# Nanobody design against a polyhydroxyalkanoic acid synthase

The target is a bacterial polyhydroxyalkanoic acid synthase, or possibly one domain of it. The site is a largely hydrophobic surface of helices with adjoining strand and loop residues, and it includes a positively charged lysine and arginine.

Target sequence: MNKPLTVTIPHQLGREEAKRRLVTGIGQARGYLETVASRIEEQWTGDRLDFHLVALAQAVSGRIDVLDDRVEMEVQLPWALGLLANKIKDRVQRQGTLMLEKKS

Starting binder, a 123-residue nanobody (VHH): QVQLVETGGGLVQPGGSLRLSCTASGFTFGVSFDYWVRQAPGKGLEWLSEIFSLLALISYADSVKGRFTISRDNAKNTLYLQMNSLQPDDTAVYFCAKLETTLGEDPELSDYWGQGTQVTVSS

Folding the sequences together gives this model.
């Protein structure tokens, strides 16, 4: 059993703009996820998103906190994905960094 | 065992489009990274694009960004590469690949490759 995957993505957008970009990106991701997931649940409480999804028989849950200068993400992966955890973390970090860049 | 087969290659004129398909047969359930790689004549392998099957994590090499689109149809267990605005430099053998974990008590990484499909861009 591995500890939750943690990702921190610094940004210079301010909390409101960072959240707006995350909402847009999550909407795009949901379109894809509906093709692979049997269940998608997401709930914003202020600047925190809690999520739970079941796709390809794997349950993934976590949360995203939007802060003034960074986004903090905590993801509970199934143990079967442990061998891919570092690759998943790297790809999430990269995609998040690109999404939250002030300019391209 | 999983076997990957690419189709959709062929001869196309500059500026044209092709859609490559990569179908997995003998598929076992698993979460994977799927990707396209090409090898031009006399050159090494060039990674082109990647998609993570569980999340919308998609990446492209700078050389194809904006022209190529990776996608996956999970019901058909098929990976696609839509290639637009093709140029002679895109001439290569195109391979699909899959990196996945097995399910069970002792998960293992498995790396699968197709046999490749030829794409030729020429007048």
């Amino acid at each position: 059993m591995n500890k939750p995957l943690t990702v921190t993505i610094p940004h210079q957008l301010g909390r409101e703009e960072a959240k707006r970009r995350l909402v847009t990106g999550i909407g795009q991701a949901r379109g894809y996820l509906e093709t692979v997931a049997s269940r998608i649940e997401e709930q914003w409480t202020g600047d925190r998103l809690d999520f739970h999804l079941v796709a390809l028989a794997q349950a993934v849950s976590g949360r995203i906190d939007v802060l003034d200068d960074r986004v903090e993400m905590e993801v509970q992966l199934p143990w079967a994905l442990g061998l891919l955890a570092n690759k998943i973390k790297d790809r999430v970090q990269r995609q998040g960094t690109l999404m939250l860049e002030k300019k391209s | 065992q999983v076997q990957l087969v690419e189709t959709g290659g062929g001869l196309v004129q500059p500026g044209g489009s092709l859609r490559l398909s990569c179908t997995a047969s003998g598929f076992t359930f698993g979460v994977s990274f799927d990707y396209w790689v090409r090898q031009a004549p006399g050159k090494g392998l060039e990674w082109l694009s990647e998609i993570f099957s569980l999340l919308a994590l998609i990446s492209y090499a700078d050389s194809v960004k904006g022209r190529f689109t990776i996608s996956r149809d999970n019901a058909k267990n098929t990976l696609y590469l839509q290639m637009n605005s093709l140029q002679p430099d895109d001439t290569a053998v195109y391979f699909c690949a899959k990196l996945e974990t097995t399910l069970g008590e002792d998960p293992e990484l498995s790396d699968y490759w197709g046999q490749g499909t030829q794409v030729t861009v020429s007048s």

Numbering is sequential along each chain and follows no antibody scheme. All structures and outcomes here come from computational prediction, and none from an assay. Each mutant is built on and compared with the incumbent, the best design so far.

## 1. L57A+E105I

The binder's CDR2 Leu57 rests against target Arg91, Val92 and Gln95, while its CDR3 Glu105 grazes target Trp79. Relative to the starting design, L57A+E105I greatly weakens the predicted association. The mutant has no reliable bound structure. Alanine may be too short to reach the helix, though either swap could be responsible.

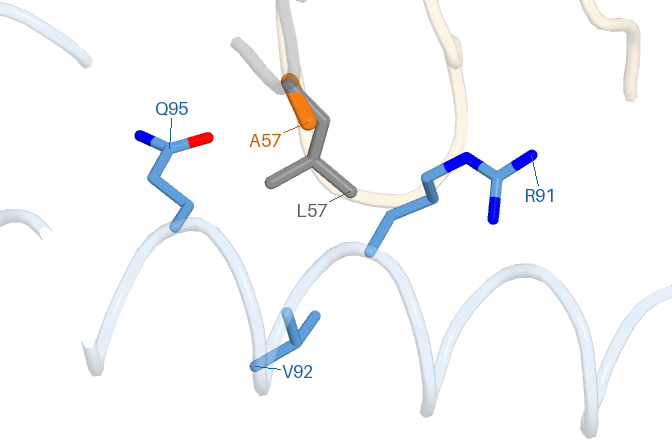
L57A laid onto the earlier pose, with the old side chain gray, the new one orange and target Arg91, Val92 and Gln95 blue. Only one of the repeated predictions is pictured each time, with dashes for its possible hydrogen bonds; the text counts only contacts that most of the models share.

## 2. F33D

Phe33 in CDR1 lies against target Leu84, Lys87, Ile88 and Arg91. Versus the incumbent, the F33D mutant is predicted to be a far weaker binder. It cannot be placed with confidence. Despite two nearby positive charges, a small acid apparently cannot replace a ring that covers this much hydrophobic surface.

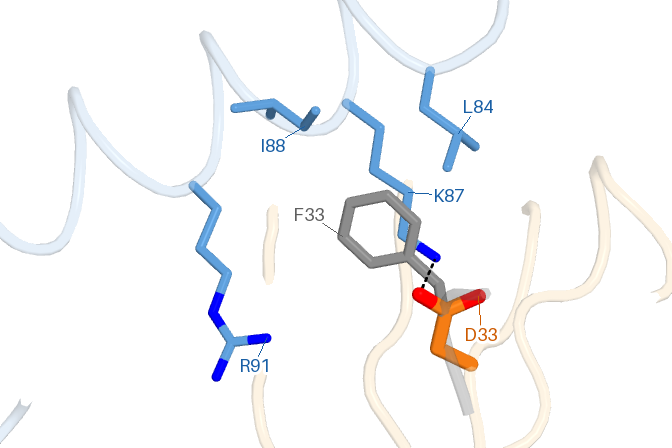
F33D beside target Leu84, Lys87, Ile88 and Arg91.

## 3. L99D

Leu99 in CDR3 touches target Leu84 and Lys87. Carrying L99D, the nanobody is expected to bind better, and it becomes the incumbent. Asp99 forms a salt bridge with target Lys87, and this charge pairing probably outweighs the lost leucine packing. Binder Phe29 and Leu54 also gain contacts with target Ala80 and Val60, respectively, while binder Ser53 loses a backbone hydrogen bond to target Tyr32.

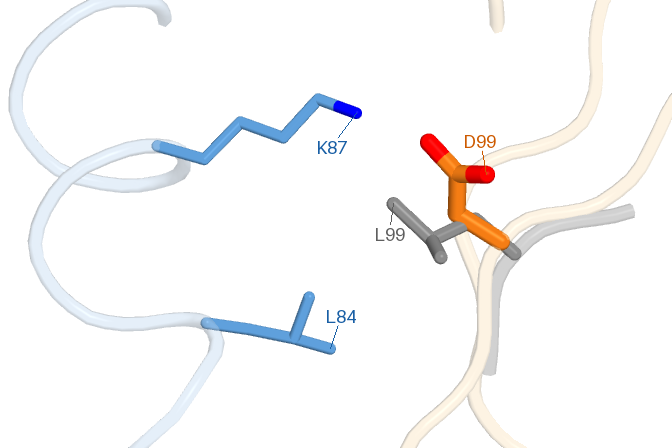
L99D with target Leu84 and Lys87.

## 4. I58S

Ile58 in CDR2 only brushes target Gln95. Relative to the incumbent, I58S sharply weakens the modelled association. Ser58 makes no lasting contact, and binder Ile51 and Ala56 lose their respective contacts with target Tyr32 and Ala29. The isoleucine's slight direct contact does not explain so large a loss; it may help shape CDR2.

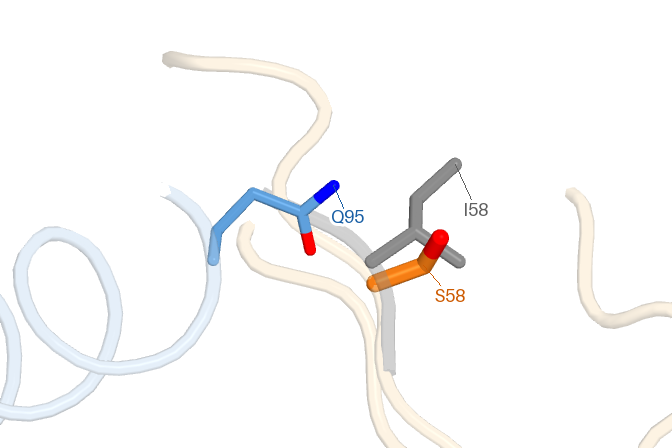
I58S near target Gln95.

## 5. L54F+D99L

Binder Leu54, in CDR2, sits against target Leu53, Ala55, Gln58 and Val60, and binder Asp99 pairs with target Lys87. Versus the incumbent, L54F+D99L is predicted to be the weaker binder. Phe54 keeps those contacts except for target Gln58, and Leu99 still touches the lysine. Losing the salt bridge plausibly contributes, though the larger ring may also carry a cost.

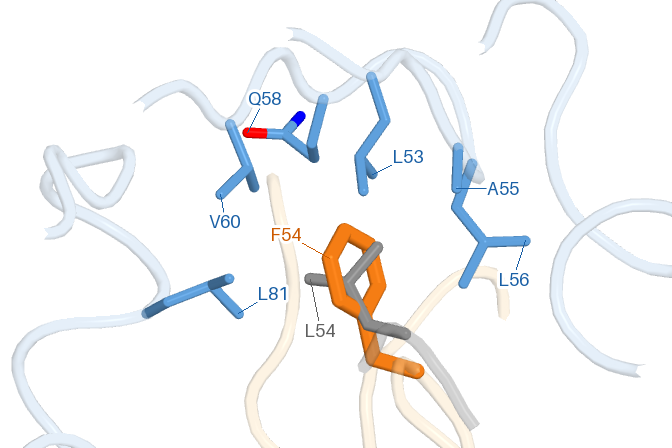
L54F among target Leu53, Ala55, Gln58 and Val60.

## 6. L57F+L109F

Binder Leu57 contacts target Val92, and CDR3 Leu109 leans on target Leu83 and Leu84. Carrying L57F+L109F, the nanobody is computed to bind far worse than the incumbent. No dependable complex emerges. A rigid ring may fit poorly where leucine lies against the helix, at either position or both.

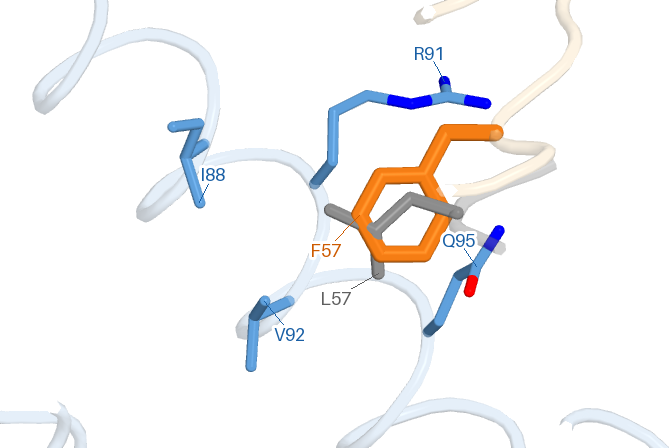
L57F facing target Ile88, Arg91, Val92 and Gln95.

## 7. A56V+E108F

Ala56 in CDR2 nestles against target Ala29, Tyr32 and Leu33, while CDR3 Glu108 skims target Leu83. Relative to the incumbent, A56V+E108F greatly weakens the predicted association. The binding geometry is uncertain. Valine may crowd the alanine's niche, but its effect cannot be separated from that of replacing an acid with a bulky ring.

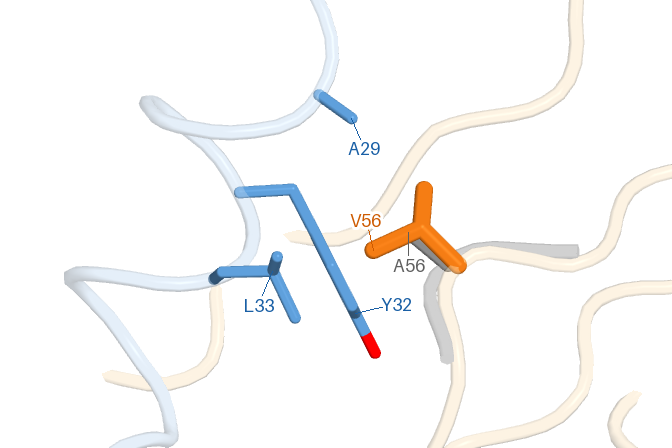
A56V beside target Ala29, Tyr32 and Leu33.

## 8. L54F

This swap alone replaces binder Leu54, which meets the target's strand residues Leu53, Ala55, Gln58 and Val60. Versus the incumbent, L54F is expected to be the weaker binder. Phe54 keeps those partners and adds target Leu81, but binder Phe29, Ala56 and Asn74 lose their respective contacts with target Ala80, Ala29 and Leu56. Other contacts form, suggesting that the ring shifts the binder into a less favorable fit despite touching more of the target itself.

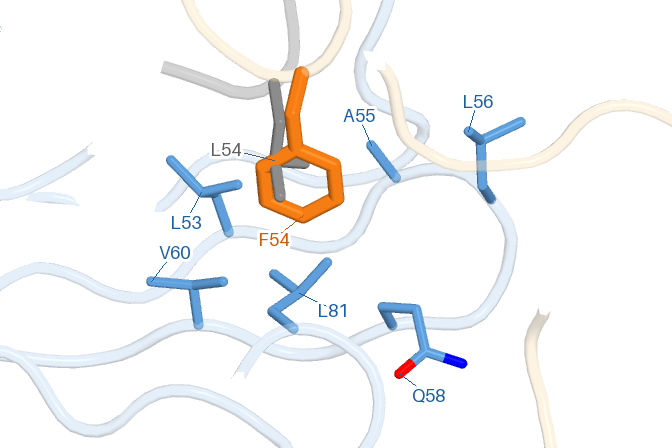
L54F with target Leu53, Ala55, Gln58, Val60 and Leu81.

## 9. F33Y

Binder Phe33 covers target Leu84, Lys87, Ile88 and Arg91, and tyrosine adds a hydroxyl to its ring. Carrying F33Y, the nanobody is predicted to bind far worse than the incumbent. It adopts no trustworthy pose. Together with F33D, this suggests a snug, nonpolar spot with little tolerance for a polar group.

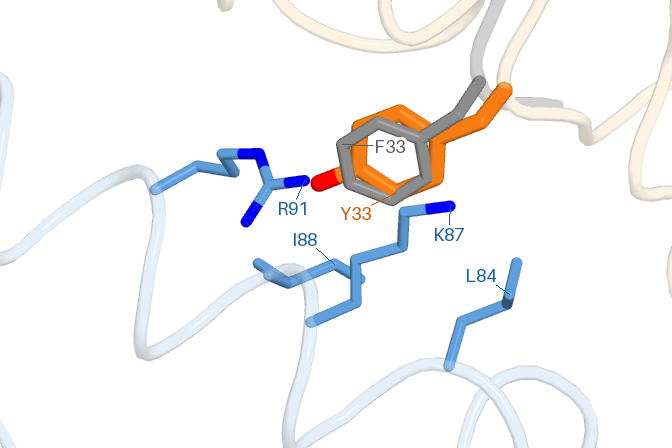
F33Y against target Leu84, Lys87, Ile88 and Arg91.

## 10. Y35Q+A56V

Tyr35 in CDR1 hydrogen-bonds to target Lys87, and binder Ala56 touches target Ala29, Tyr32 and Leu33. Relative to the incumbent, Y35Q+A56V weakens the computed association. Gln35 hardly reaches the lysine, while Val56 loses target Leu33 and gains a backbone hydrogen bond to target Gln95. The missing tyrosine bond, the valine's bulk or both may account for the decline.

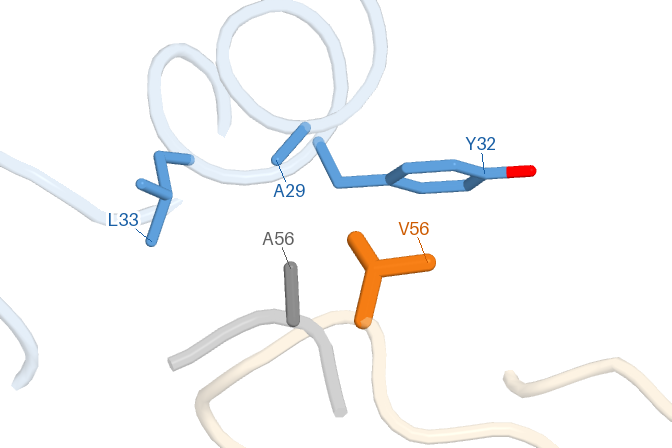
A56V with target Ala29, Tyr32 and Leu33.

## 11. E50Q+L54V

Glu50 in CDR2 forms a salt bridge with target Arg91, and binder Leu54 lies on target Leu53, Ala55, Gln58 and Val60. Versus the incumbent, E50Q+L54V is modelled as a far weaker binder. Its contacts cannot be assigned reliably. Glutamine lacks the charge for the bridge and valine has less reach than leucine, so either could matter.

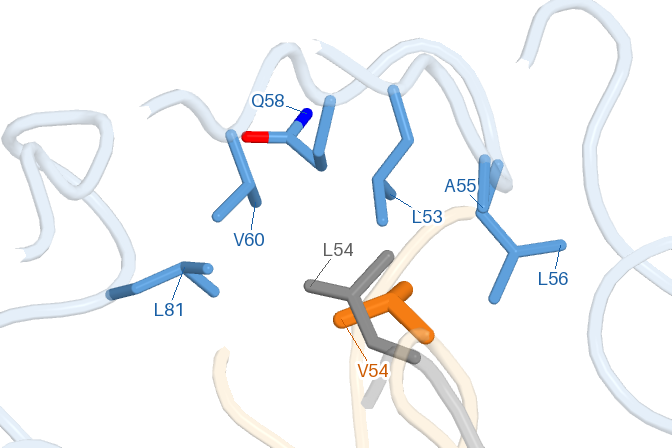
L54V near target Leu53, Ala55, Gln58 and Val60.

## 12. L54V+T101W

Binder Leu54 occupies the same strand patch, and CDR3 Thr101 touches target Leu83. Carrying L54V+T101W, the nanobody is expected to bind much worse than the incumbent. No convincing bound arrangement appears. Both L54V mutants fare badly, which casts suspicion on valine, but neither isolates it, and tryptophan may simply be too large here.

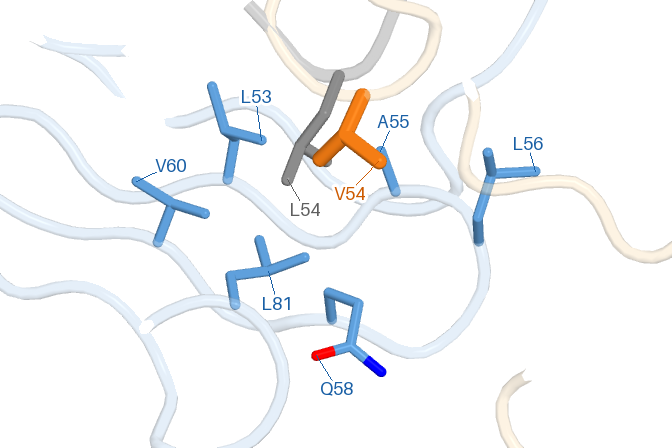
L54V among target Leu53, Ala55, Leu56, Gln58 and Val60.

## 13. F52L+L55Y

In CDR2, Phe52 presses on target Ile88, while Leu55 lightly touches target Leu53, Val60 and Ile88. Relative to the incumbent, F52L+L55Y severely weakens the predicted association. The mutant's placement is unresolved. Shrinking one side chain while enlarging the other may spoil the fit around target Ile88.

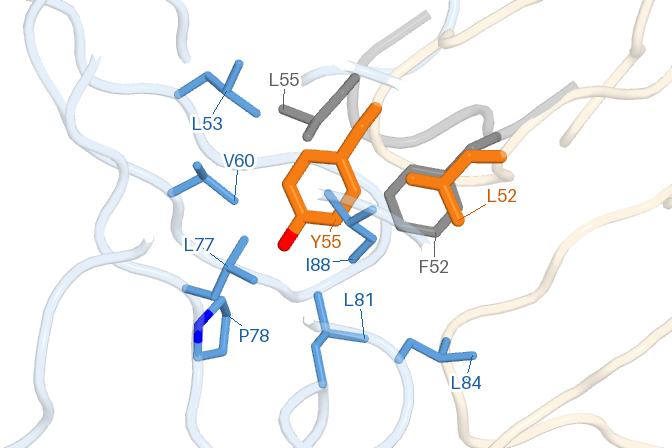
F52L+L55Y laid onto the earlier pose, with target Leu53, Val60, Leu84 and Ile88.

## 14. S53L+L109V

Ser53 in CDR2 touches and hydrogen-bonds to target Tyr32, and binder Leu109 rests on target Leu83 and Leu84. Versus the incumbent, S53L+L109V is predicted to be the stronger binder, and both swaps carry forward alongside L99D. The binder's new Leu53 meets target Val36, while Val109 has no persistent contact. Binder Ala56 also gains a backbone hydrogen bond to target Gln95, though some packing is lost elsewhere. The new hydrophobic contact is a plausible cause, but neither swap is tested alone.

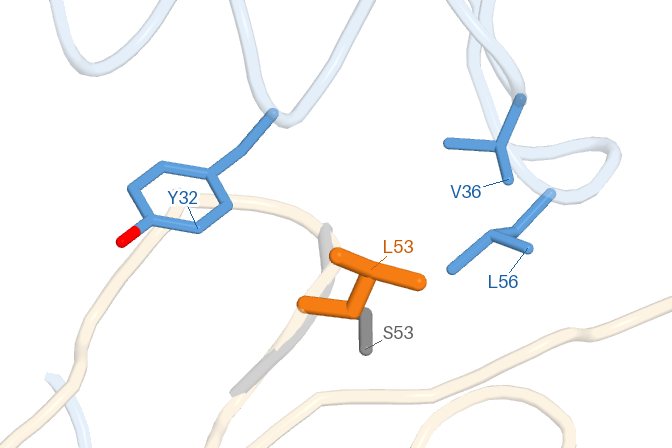
S53L with target Tyr32, Val36 and Leu56.

## 15. L57S

In the new incumbent, binder Leu57 lies against target Arg91 and Val92. Carrying L57S, the nanobody is computed to bind far worse. It has no well-defined pose. This single swap points to a need for leucine's nonpolar bulk, probably to cover the valine and the hydrocarbon stem of the arginine.

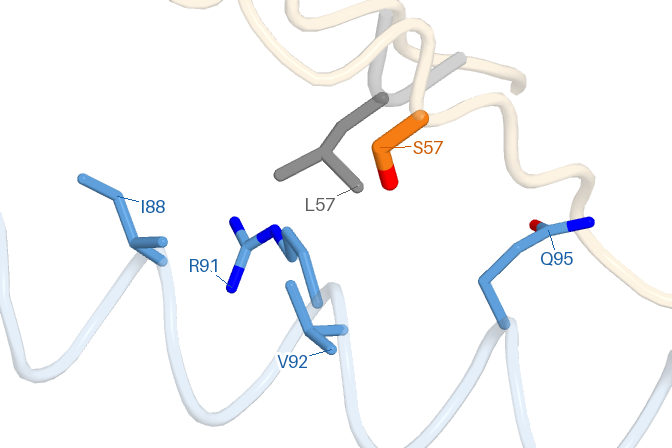
L57S beside target Ile88, Arg91, Val92 and Gln95.

## 16. L57N+E105Q

Binder Leu57 contacts target Arg91 and Val92, whereas binder Glu105 has no stable partner on the target. Relative to the incumbent, L57N+E105Q greatly weakens the modelled association. No credible complex results. Asparagine is close to leucine in size but polar, so the loss is consistent with L57S, although E105Q may contribute.

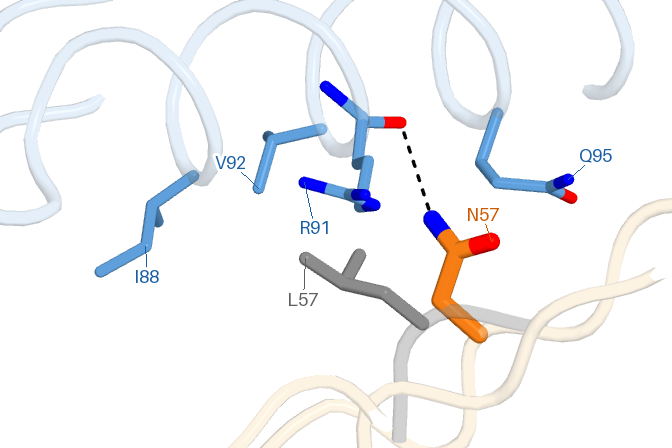
L57N facing target Ile88, Arg91, Val92 and Gln95.

## 17. L57W+I58E

Binder Leu57 sits on target Arg91 and Val92, and its neighbor Ile58 now touches target Tyr32 and makes a backbone hydrogen bond to target Gln95. Versus the incumbent, L57W+I58E is expected to be a much weaker binder. Trp57 meets target Arg91 and Gln95 but misses Val92, and Glu58 hydrogen-bonds to target Tyr32. The backbone bonds from binder positions 56 and 58 disappear, as does the contact of binder Leu53 with target Val36. The pair probably unseats CDR2.

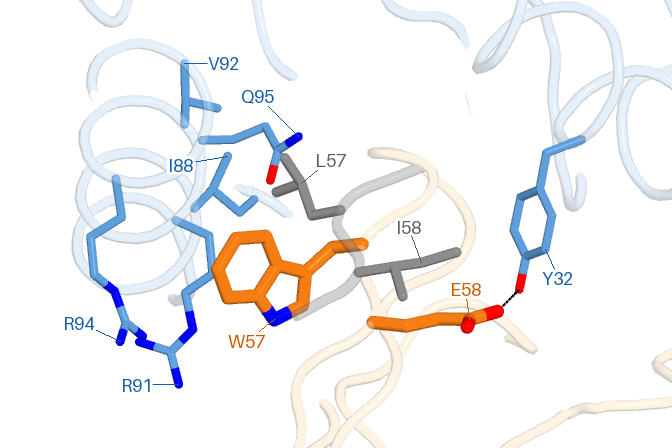
L57W+I58E with target Tyr32, Arg91, Val92 and Gln95.

## 18. G30S+V31I

In CDR1, Gly30 grazes target Leu56, and Val31 lies against target Leu56 and Leu81. Carrying G30S+V31I, the nanobody is predicted to bind worse than the incumbent. Ser30 remains a marginal contact, while Ile31 keeps target Leu81 and trades Leu56 for Gln58. These small changes do not clearly explain the result; losing glycine's flexibility may play a part.

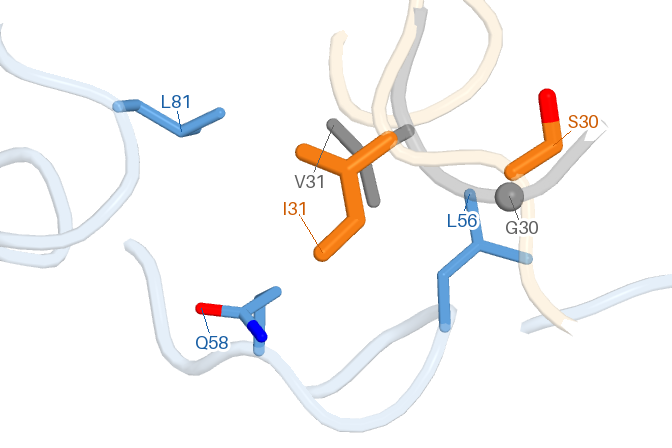
G30S+V31I near target Leu56, Gln58 and Leu81.

## 19. D99E+T101V

Binder Asp99 forms the salt bridge with target Lys87, and binder Thr101 touches target Leu84. Relative to the incumbent, D99E+T101V strengthens the predicted association, and both swaps are kept. Glu99 preserves the bridge, and Val101 reaches target Ala80, Leu81 and Leu84. Binder Leu103 and Pro107 gain contacts with target Gln58 and Ala80, respectively. Replacing threonine's hydroxyl with a methyl probably suits this nonpolar patch, and the longer acid may let CDR3 settle, but their contributions cannot be separated.

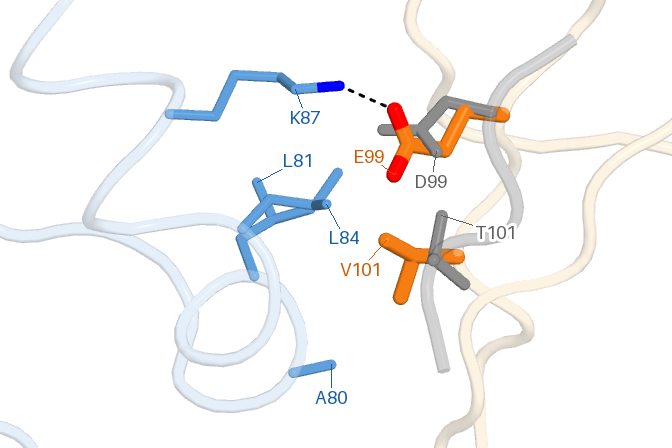
D99E+T101V, with the old binder laid onto the new pose beside target Ala80, Leu81, Leu84 and Lys87.

## The best design

Mutant 19 is the best overall and differs from the start by S53L+L99E+T101V+L109V. It is predicted to bind far better than the starting design, with moderate confidence in the modelled interface.

Final sequence: QVQLVETGGGLVQPGGSLRLSCTASGFTFGVSFDYWVRQAPGKGLEWLSEIFLLLALISYADSVKGRFTISRDNAKNTLYLQMNSLQPDDTAVYFCAKEEVTLGEDPEVSDYWGQGTQVTVSS

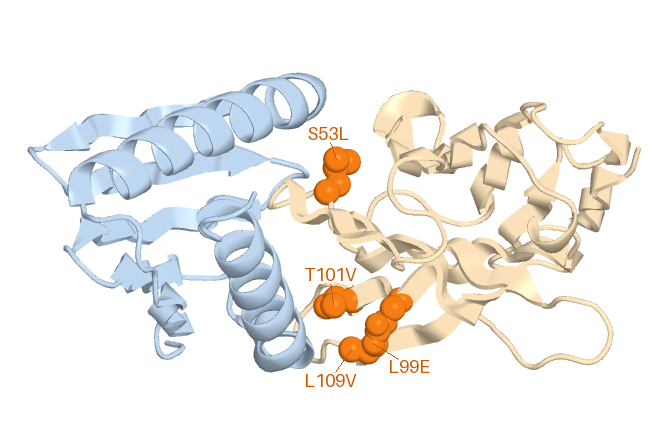
The final complex, with the target pale blue, the binder pale orange and side chains that differ from the start as orange spheres.

## What this target wants from a binder

The predictions favor closely fitted hydrophobic side chains along the target helix from Ala80 to Gln95, with acids paired to its basic residues. Binder Phe33 and Leu57 appear central, since every mutant that alters either fares far worse. Binder Ile58 matters too, even where its direct contact is slight.

Binder position 99 favors an acid facing target Lys87: aspartate improves on leucine, and glutamate keeps the bridge. Binder Tyr35 bonds to the same lysine, Glu50 pairs with target Arg91, and Phe52 covers target Ile88. These three look worth keeping, though each is changed only alongside another swap.

Elsewhere on the binder, the predictions favor Leu54 against the target's strands and a small Ala56 beside target Ala29 and Tyr32. They also favor aliphatic residues at binder positions 53 and 101, facing target Val36 and the Ala80, Leu81 and Leu84 patch respectively, with the caveat that both arrive in paired swaps.

The clearest predicted liabilities in the binder are aspartate or tyrosine at 33, serine at 57 or 58, and phenylalanine at 54. Nearby positive charge alone does not justify trading a hydrophobic anchor for an acid. Added aromatic bulk also calls for caution, as every mutant that introduces an aromatic residue is predicted to bind worse.